The binder covered a surface of a tail fiber assembly protein from Enterobacteriaceae where short strands meet helices and loops. Tyrosines, a phenylalanine, a proline and a methionine give this patch a largely nonpolar character, with acidic side chains along one helix. Every structure and every effect on binding described here was predicted by computation, and none was measured.

The target sequence, possibly one domain of the protein: MKANKYVYSPTENAFYPVEMHDVYESAGSWPDDTVDVKDSVYAEFGAKTPPEGKQRVAGKNGRPVWVAAPAPDAEMLVAIAESERKRLMASTSERIEWLTAALEDGDISEAESAELEAQRAYRTALRRLDLTAPKIKWPEVPRSVA

The starting design, an 80-residue minibinder: SMSQAEEVAKLTNILLKLLGPVIVLIKHISEEDLQGVKDLVNKFFDYVEKFDEEGSLSDEEIQEMAEILIEIWDYINKYQ

Backbone model:
């Protein structure tokens, strides 16, 4: 019989490697309610990111199950959107700087000049987004020309 | 009974097996928590270096190495 590599604690809603049992015992923190689980259970419920909109909880039988995750609160959603806007602003600003240098050097193509206009409009749209809106209307990312 | 060298090697082997899961979570971890994991790994290997240089560690230092492994697993669990 192949020995399982993990146990699950319903109370902690967490997996523990069997190889760390002695480490946890010496610290006095190995959970009292562990159950052996197949490696495939760990692979599905522990080793990978939860399915979109799901969270792991202990089921009635003490084994992990996926249930609907609670919706993020409005403050968390704004923080996520602020982080995304910051990333997009940095990317478009870097591209604009590159295209502006080509324009100043007299080395800009007609396609690059059109892209520069699009990138500037995109950056303005990003700055003006209402990140508190229920559905944020992210502007389409301009295509970068070769 | 297990020698101190065997115990340090056992704890180090466990750390090495945890690095795979750590690498996977890099794509999802906050910068603050990533720094926390890096600091724990560095502290663990500081104890390994001390053992190599001095030939021994205190019982408390070995216990701290074990507790570092628990903390790293806690980070892994947070993002699982």
């Amino acid at each position: 019989m192949k020995a399982n590599k993990y146990v699950y604690s319903p109370t902690e809603n967490a997996f523990y490697p069997v190889e760390m049992h002695d480490v946890y015992e010496s610290a006095g923190s190995w959970p009292d309610d562990t159950v052996d689980v197949k490696d495939s259970v760990y692979a599905e419920f522990g080793a990978k990111t939860p399915p979109e909109g799901k969270q792991r909880v202990a089921g009635k039988n003490g084994r992990p199950v996926w249930v609907a995750a609670p919706a993020p609160d409005a403050e968390m959603l704004v923080a996520i959107a602020e982080s995304e806007r910051k990333r997009l602003m940095a990317s478009t600003s870097e591209r604009i700087e590159w295209l502006t240098a080509a324009l100043e050097d007299g080395d800009i193509s007609e396609a690059e000049s059109a892209e520069l206009e699009a990138q500037r409009a995109y950056r303005t749209a990003l700055r003006r987004l209402d990140l508190t809106a229920p559905k944020i209307k992210w502007p389409e990312v301009p295509r970068s020309v070769a | 009974s297990m020698s101190q060298a065997e115990e340090v090697a056992k704890l180090t082997n466990i750390l090495l097996k945890l690095l795979g899961p750590v690498i996977v979570l890099i794509k999802h971890i906050s910068e603050e928590d990533l720094q926390g994991v890096k600091d724990l790994v560095n502290k663990f290997f500081d104890y390994v270096e001390k053992f190599d240089e001095e030939g021994s560690l205190s019982d408390e230092e070995i216990q701290e190495m074990a507790e570092i492994l628990i903390e790293i697993w806690d980070y892994i669990n947070k993002y699982q």

At the start, the binder's first helix laid I14 and L18 against target M20, while its K10 and K17 formed salt bridges with target D22 and E19. Its third helix brought I70, W73 and N77 to the surface, followed by Q80 at the chain's end. Each step made a substitution in the running best and was compared with it.

The first step, L18Y, was expected to hurt binding severely. In the binder's first helix, leucine had rested against target M20, but the tyrosine variant could not be placed on the target with confidence. A rigid aromatic ring may have needed more room than this spot offered, though no reliable structure was available to show it.

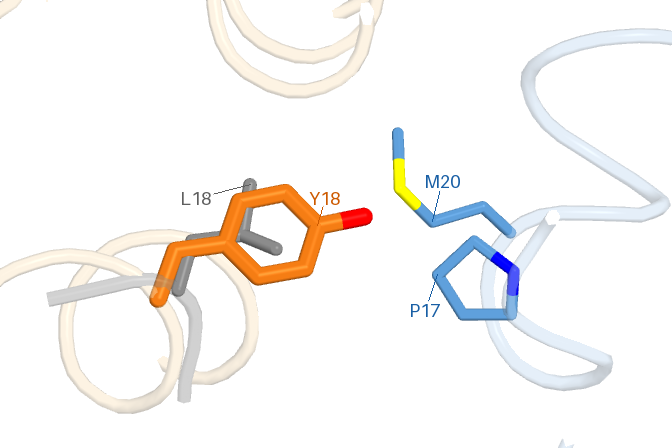
Binder L18Y, overlaid on the earlier design's pose near target P17 and M20, with the old side chain gray, the new one orange and target residues blue. These views use one predicted model apiece and draw its polar contacts as dashes; the text follows the consensus of the predictions, so the two can differ.

With I14M, predicted binding stayed about level. This first-helix side chain traded its contact with target M20 for one with target V23, and binder W73 lost touch with target Y42. The flexible methionine seems to have exchanged one nonpolar partner for another without net benefit, and the running best kept isoleucine.

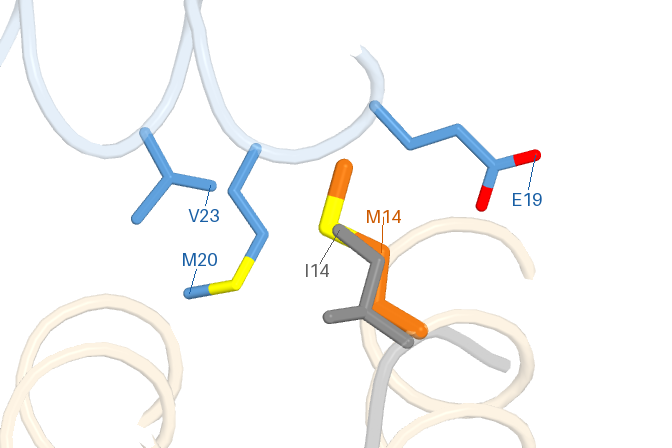
Binder I14M beside target E19, M20 and V23.

W73P, in the third helix, was expected to hurt greatly. Tryptophan had lain against target Y6, F15, Y16, P17, M20 and Y42 and donated a hydrogen bond to the backbone of F15. With proline, no dependable binding arrangement emerged. Proline lacks both the broad ring and the donor, and it tends to disrupt helices, so any of these could have contributed.

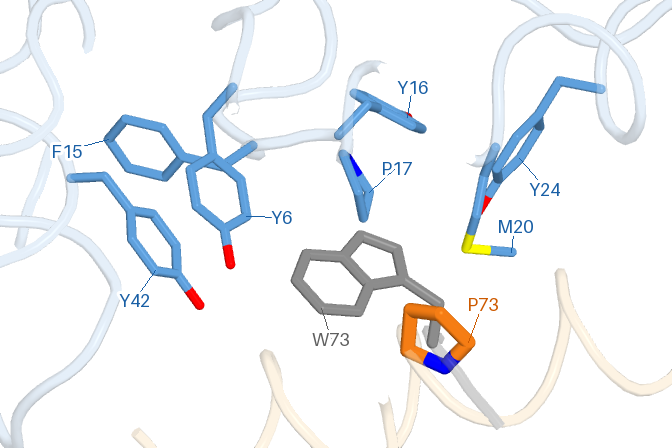
Binder W73P, overlaid on the earlier design's pose among target Y6, F15, Y16, P17, M20, Y24 and Y42.

A66K was expected to help and became the running best. The alanine, in the binder's third helix, had only grazed target V23. Lysine lay against that valine and formed a hydrogen bond with target S26, while binder Q80 gained one to the backbone of target G46. A long hydrocarbon stem with a polar tip probably suited a place where a nonpolar residue and a hydroxyl sat close together.

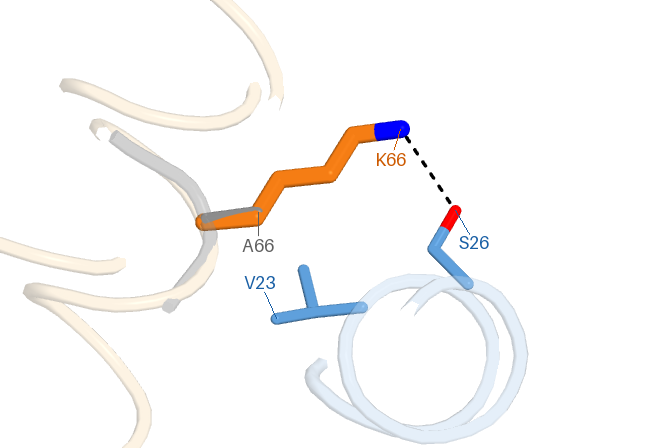
Binder A66K with target V23 and S26.

The next substitution, V37I, was also expected to help, and it was carried forward with K66. Neither valine nor isoleucine at this second-helix position made a lasting contact with the target, and binder Q80 lost its new hydrogen bond to target G46. The contacts did not explain the gain. The extra carbon might have improved packing within the binder itself.

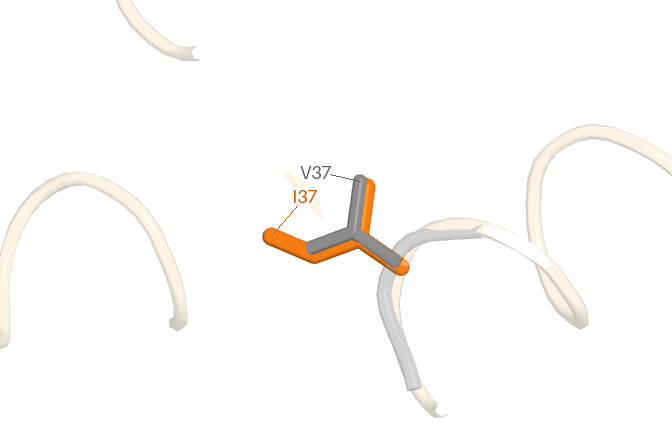
Binder V37I, with no target residue near enough to be drawn.

For E31N, little change in binding was expected. In the running best, this second-helix glutamate formed a salt bridge with target K86, outside the main patch, whereas the neutral asparagine found no regular partner. The ion pair therefore appeared to contribute little, as is common for charges exposed to water. Glutamate remained in place.

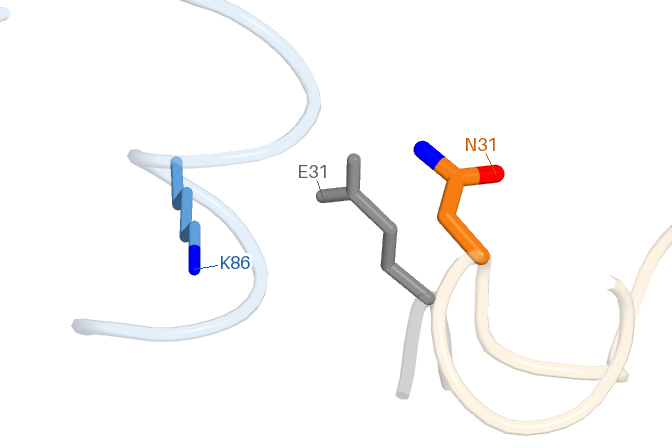
Binder E31N and target K86.

Q80K, at the binder's C-terminus, was expected to hurt. Glutamine had rested against target Y42 and G46, hydrogen bonded to Y42, and used its own backbone to bond to target R56. Lysine still bonded to Y42 and touched G46, even adding a bond to that glycine's backbone, but it lost the packing against Y42 and the link to R56. A positive charge may have been unwelcome so near the target's R56 and K48.

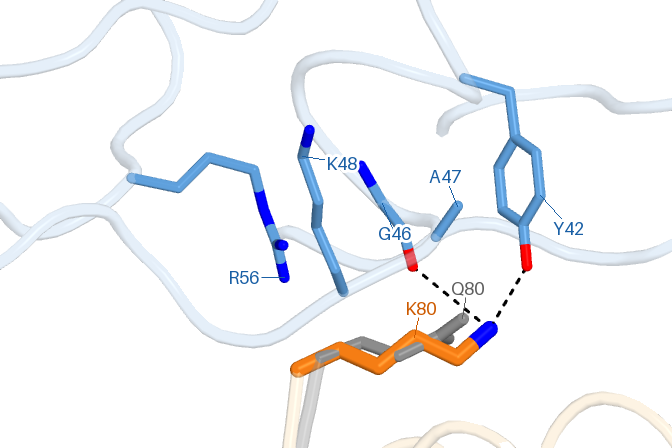
Binder Q80K among target Y42, G46, A47, K48 and R56.

L18N was expected to leave binding much as it was, and it was not adopted. Where leucine had pressed on target M20, asparagine only brushed target P17 and M20. Binder K17 also stopped packing against target E19, and binder K66 lost its hydrogen bond to target S26. Since a small polar residue was tolerated here, the earlier trouble with tyrosine more likely came from added bulk than from losing leucine's contact.

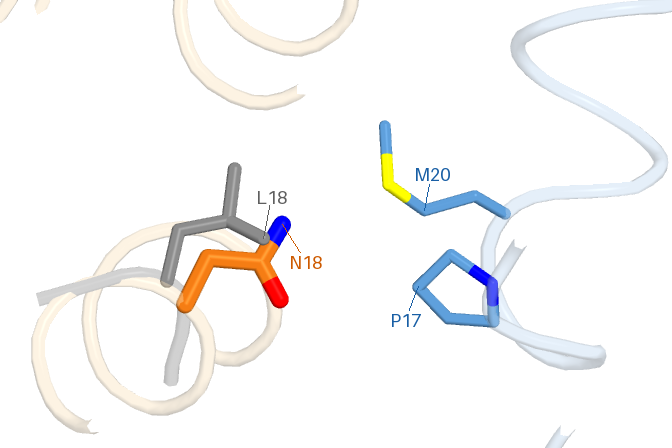
Binder L18N next to target P17 and M20.

The step to V24E made no appreciable difference to predicted binding, so valine stayed. That first-helix valine had been only marginally in touch with target A47, and glutamate made no consistent contact. Binder Q80 gained the bond to the backbone of target G46 while losing its packing against target Y42. The position seemed peripheral enough to accept a charge without profiting from it.

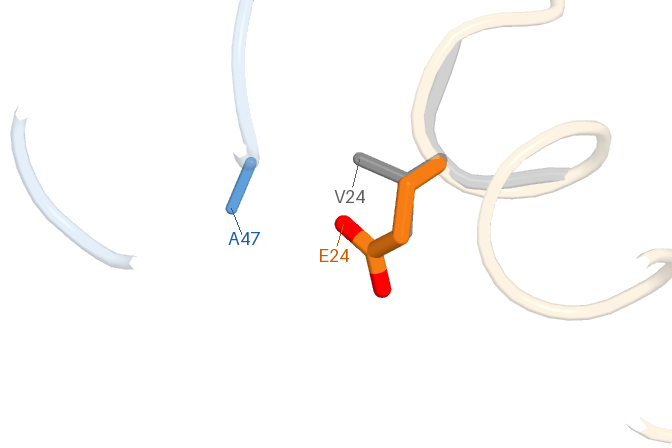
Binder V24E near target A47.

L18W was expected to hurt by a wide margin. Tryptophan still touched target M20, as leucine had, and new contacts formed between binder I14 and target E19 and between binder L69 and target M20. However, binder K17, L25 and H28 lost the packing they had in the running best against target E19, K48 and T49, respectively. The large ring may have pushed the first helix out of position, consistent with a size limit that excluded tyrosine but admitted asparagine.

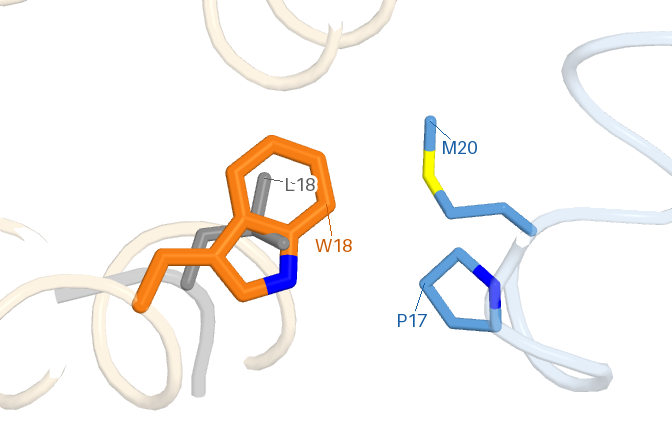
Binder L18W against target P17 and M20.

W73Y, too, was expected to hurt badly. Like tryptophan, tyrosine hydrogen bonded to the backbone of target F15 and touched target F15, P17 and M20, but it no longer reached target Y6, Y16 or Y42. Binder Q80 exchanged its packing on target Y42 for the bond to G46, and binder E31 lost its salt bridge. Keeping the hydrogen bond was apparently not enough when the smaller ring covered less of the surface.

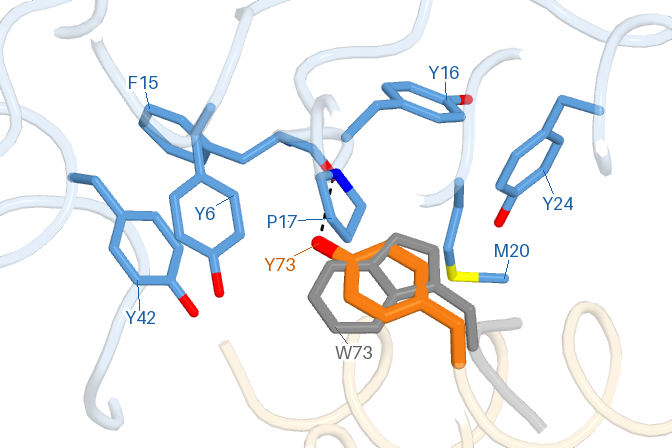
Binder W73Y surrounded by target Y6, F15, Y16, P17, M20, Y24 and Y42.

A large loss of binding was predicted for I70Y. Isoleucine, about one turn before W73 in the binder's third helix, had fitted against target V23 and Y24. The tyrosine variant had no trustworthy placement on the target. A compact branched side chain plausibly suited this close approach of two helices better than a long ring with a polar tip.

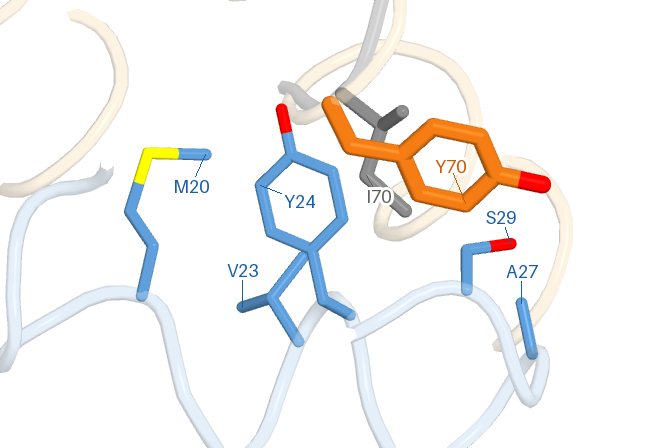
Binder I70Y, overlaid on the earlier design's pose near target M20, V23, Y24, A27 and S29.

K17N was expected neither to help nor to hurt noticeably, and lysine was retained. In the first helix, asparagine replaced the salt bridge to target E19 with a hydrogen bond and continued to pack against it. Binder I14 also came to touch that glutamate, while binder E31 lost its pairing with target K86. Target E19 seemed about as well served by a neutral donor as by a positive charge.

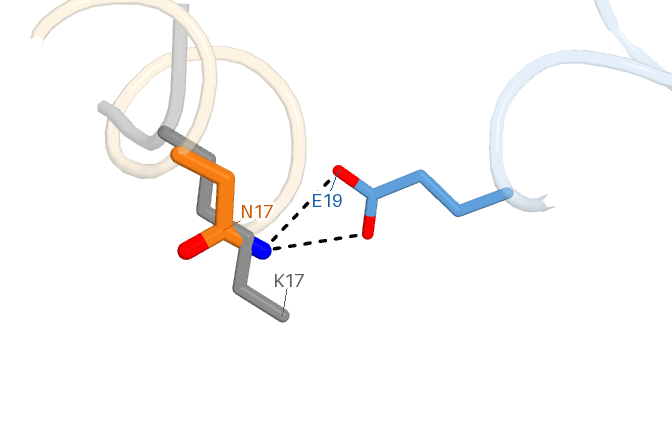
Binder K17N facing target E19.

Y79R was expected to hurt substantially. The tyrosine, at the end of the binder's third helix, had only skimmed target K48 and T49, and arginine held no contact with the target. Binder L25 and H28 lost their contacts with those same loop residues, and binder E31 lost its salt bridge, although binder W73 and D74 gained contacts with target Y24. These shifts suggested that tyrosine had helped position the binder against the loop despite touching it so lightly.

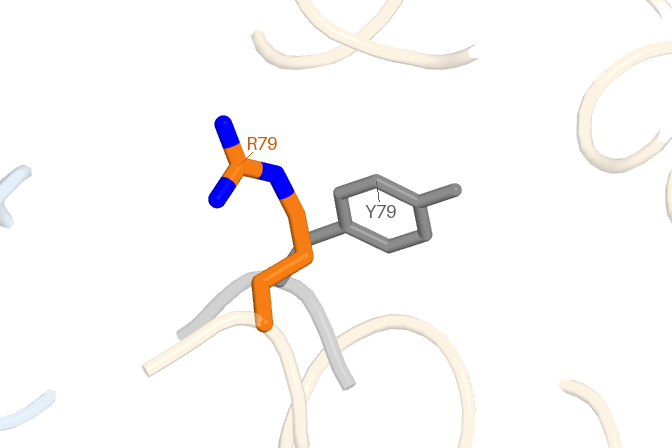
Binder Y79R, with no target residue within drawing range.

N77Q was expected to help, and it joined K66 and I37 in the running best. This third-helix asparagine had bonded to the backbone of target F15 in the starting design, but by now it made only glancing contact with target A14 and F15. Glutamine restored the hydrogen bond, probably because its extra methylene let the amide reach the strand more easily. Binder Q80 again bonded to target G46 and lost its packing against Y42, and binder E31 lost its salt bridge.

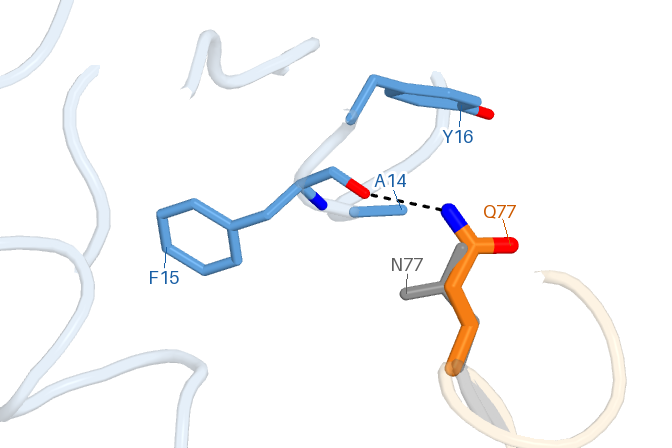
Binder N77Q alongside target A14, F15 and Y16.

Y79F was expected to hurt sharply. Tyrosine had lightly touched target K48, T49 and P50, whereas phenylalanine made no persistent contact. As with arginine, binder L25 and H28 came away from the target loop, and here binder Q80 also lost its backbone bond to target R56. Binder W73 gained packing on target Y42, and binder Q77 on target A14 and F15. Both replacements suggested a need for the ring and hydroxyl together, though the contacts did not reveal what the hydroxyl did.

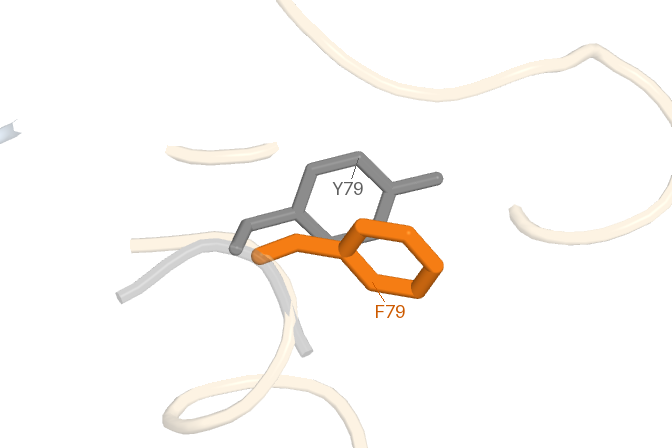
Binder Y79F, with the old binder overlaid on the new pose and no target residue close enough to draw.

For W73F, the predicted harm was again large. Phenylalanine kept tryptophan's contacts with target Y6, F15, P17 and M20, but lost target Y16 and could not hydrogen bond to the F15 backbone. Binder Q80 also lost its link to target R56. Taken with tyrosine and proline, this suggested that the site favored the indole's combination of a broad face and a well-placed donor.

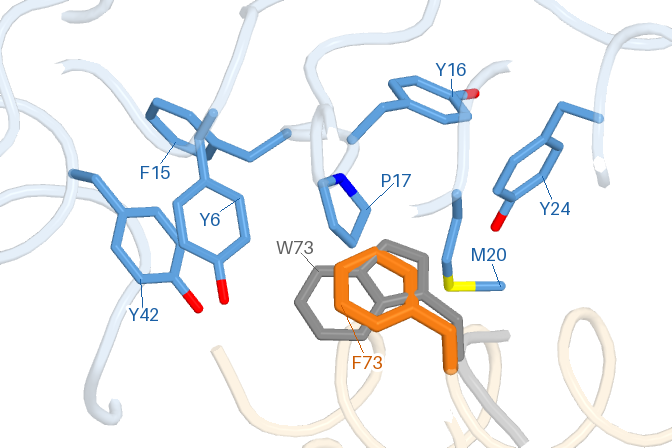
Binder W73F amid target Y6, F15, Y16, P17, M20, Y24 and Y42.

V24Y was expected to hurt. The binder's valine had scarcely reached target A47, while tyrosine packed against both target A47 and K48. The added contact did not account for the decline. Since glutamate had been tolerated here without engaging the target, a bulky ring may have crowded the loop.

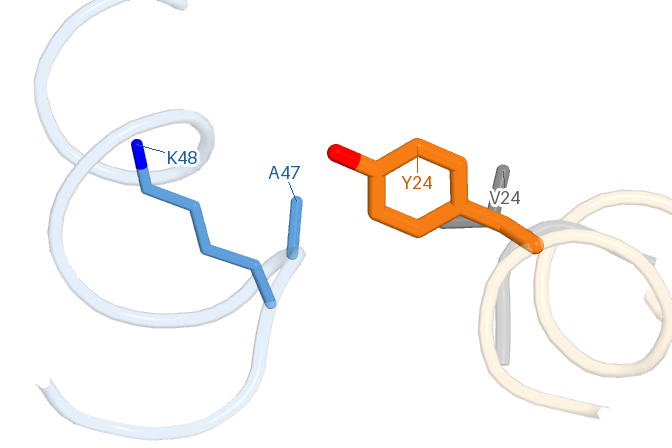
Binder V24Y beside target A47 and K48.

The best design overall was A66K+V37I+N77Q. It was predicted to bind far better than the starting design, with a confidently modelled interface.

Its sequence: SMSQAEEVAKLTNILLKLLGPVIVLIKHISEEDLQGIKDLVNKFFDYVEKFDEEGSLSDEEIQEMKEILIEIWDYIQKYQ

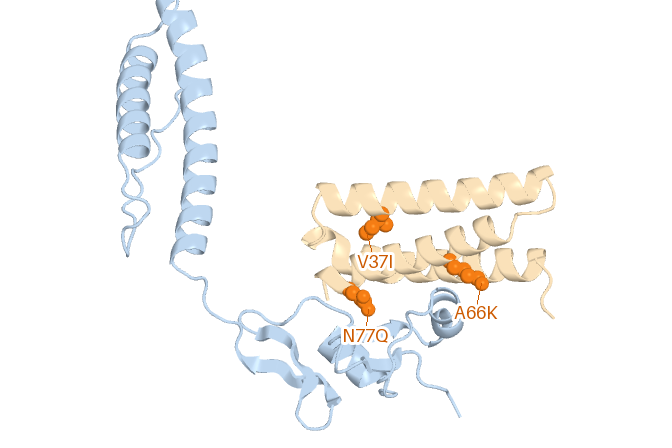
The whole final complex, with the target pale blue, the binder pale orange and the side chains changed by A66K+V37I+N77Q as orange spheres.

For this target, the predictions favored an interface built on the binder's third helix. They called for tryptophan at binder position 73, spread over target Y6, F15, Y16, P17 and M20, and for a compact nonpolar residue such as isoleucine at 70, against target V23 and Y24. Long side chains with polar tips did well on either side: lysine at 66 toward target V23 and S26, and glutamine at 77 toward the F15 backbone. At the binder's end, they preferred tyrosine at 79 and glutamine at 80. Isoleucine at 37 was favored without touching the target.

The predictions were more lenient at binder positions 14, 17 and 31, which accepted methionine, asparagine and asparagine, respectively. What they disfavored was a large aromatic ring at binder 18, 24 or 70, proline or a smaller ring at 73, arginine or phenylalanine at 79, and lysine at 80.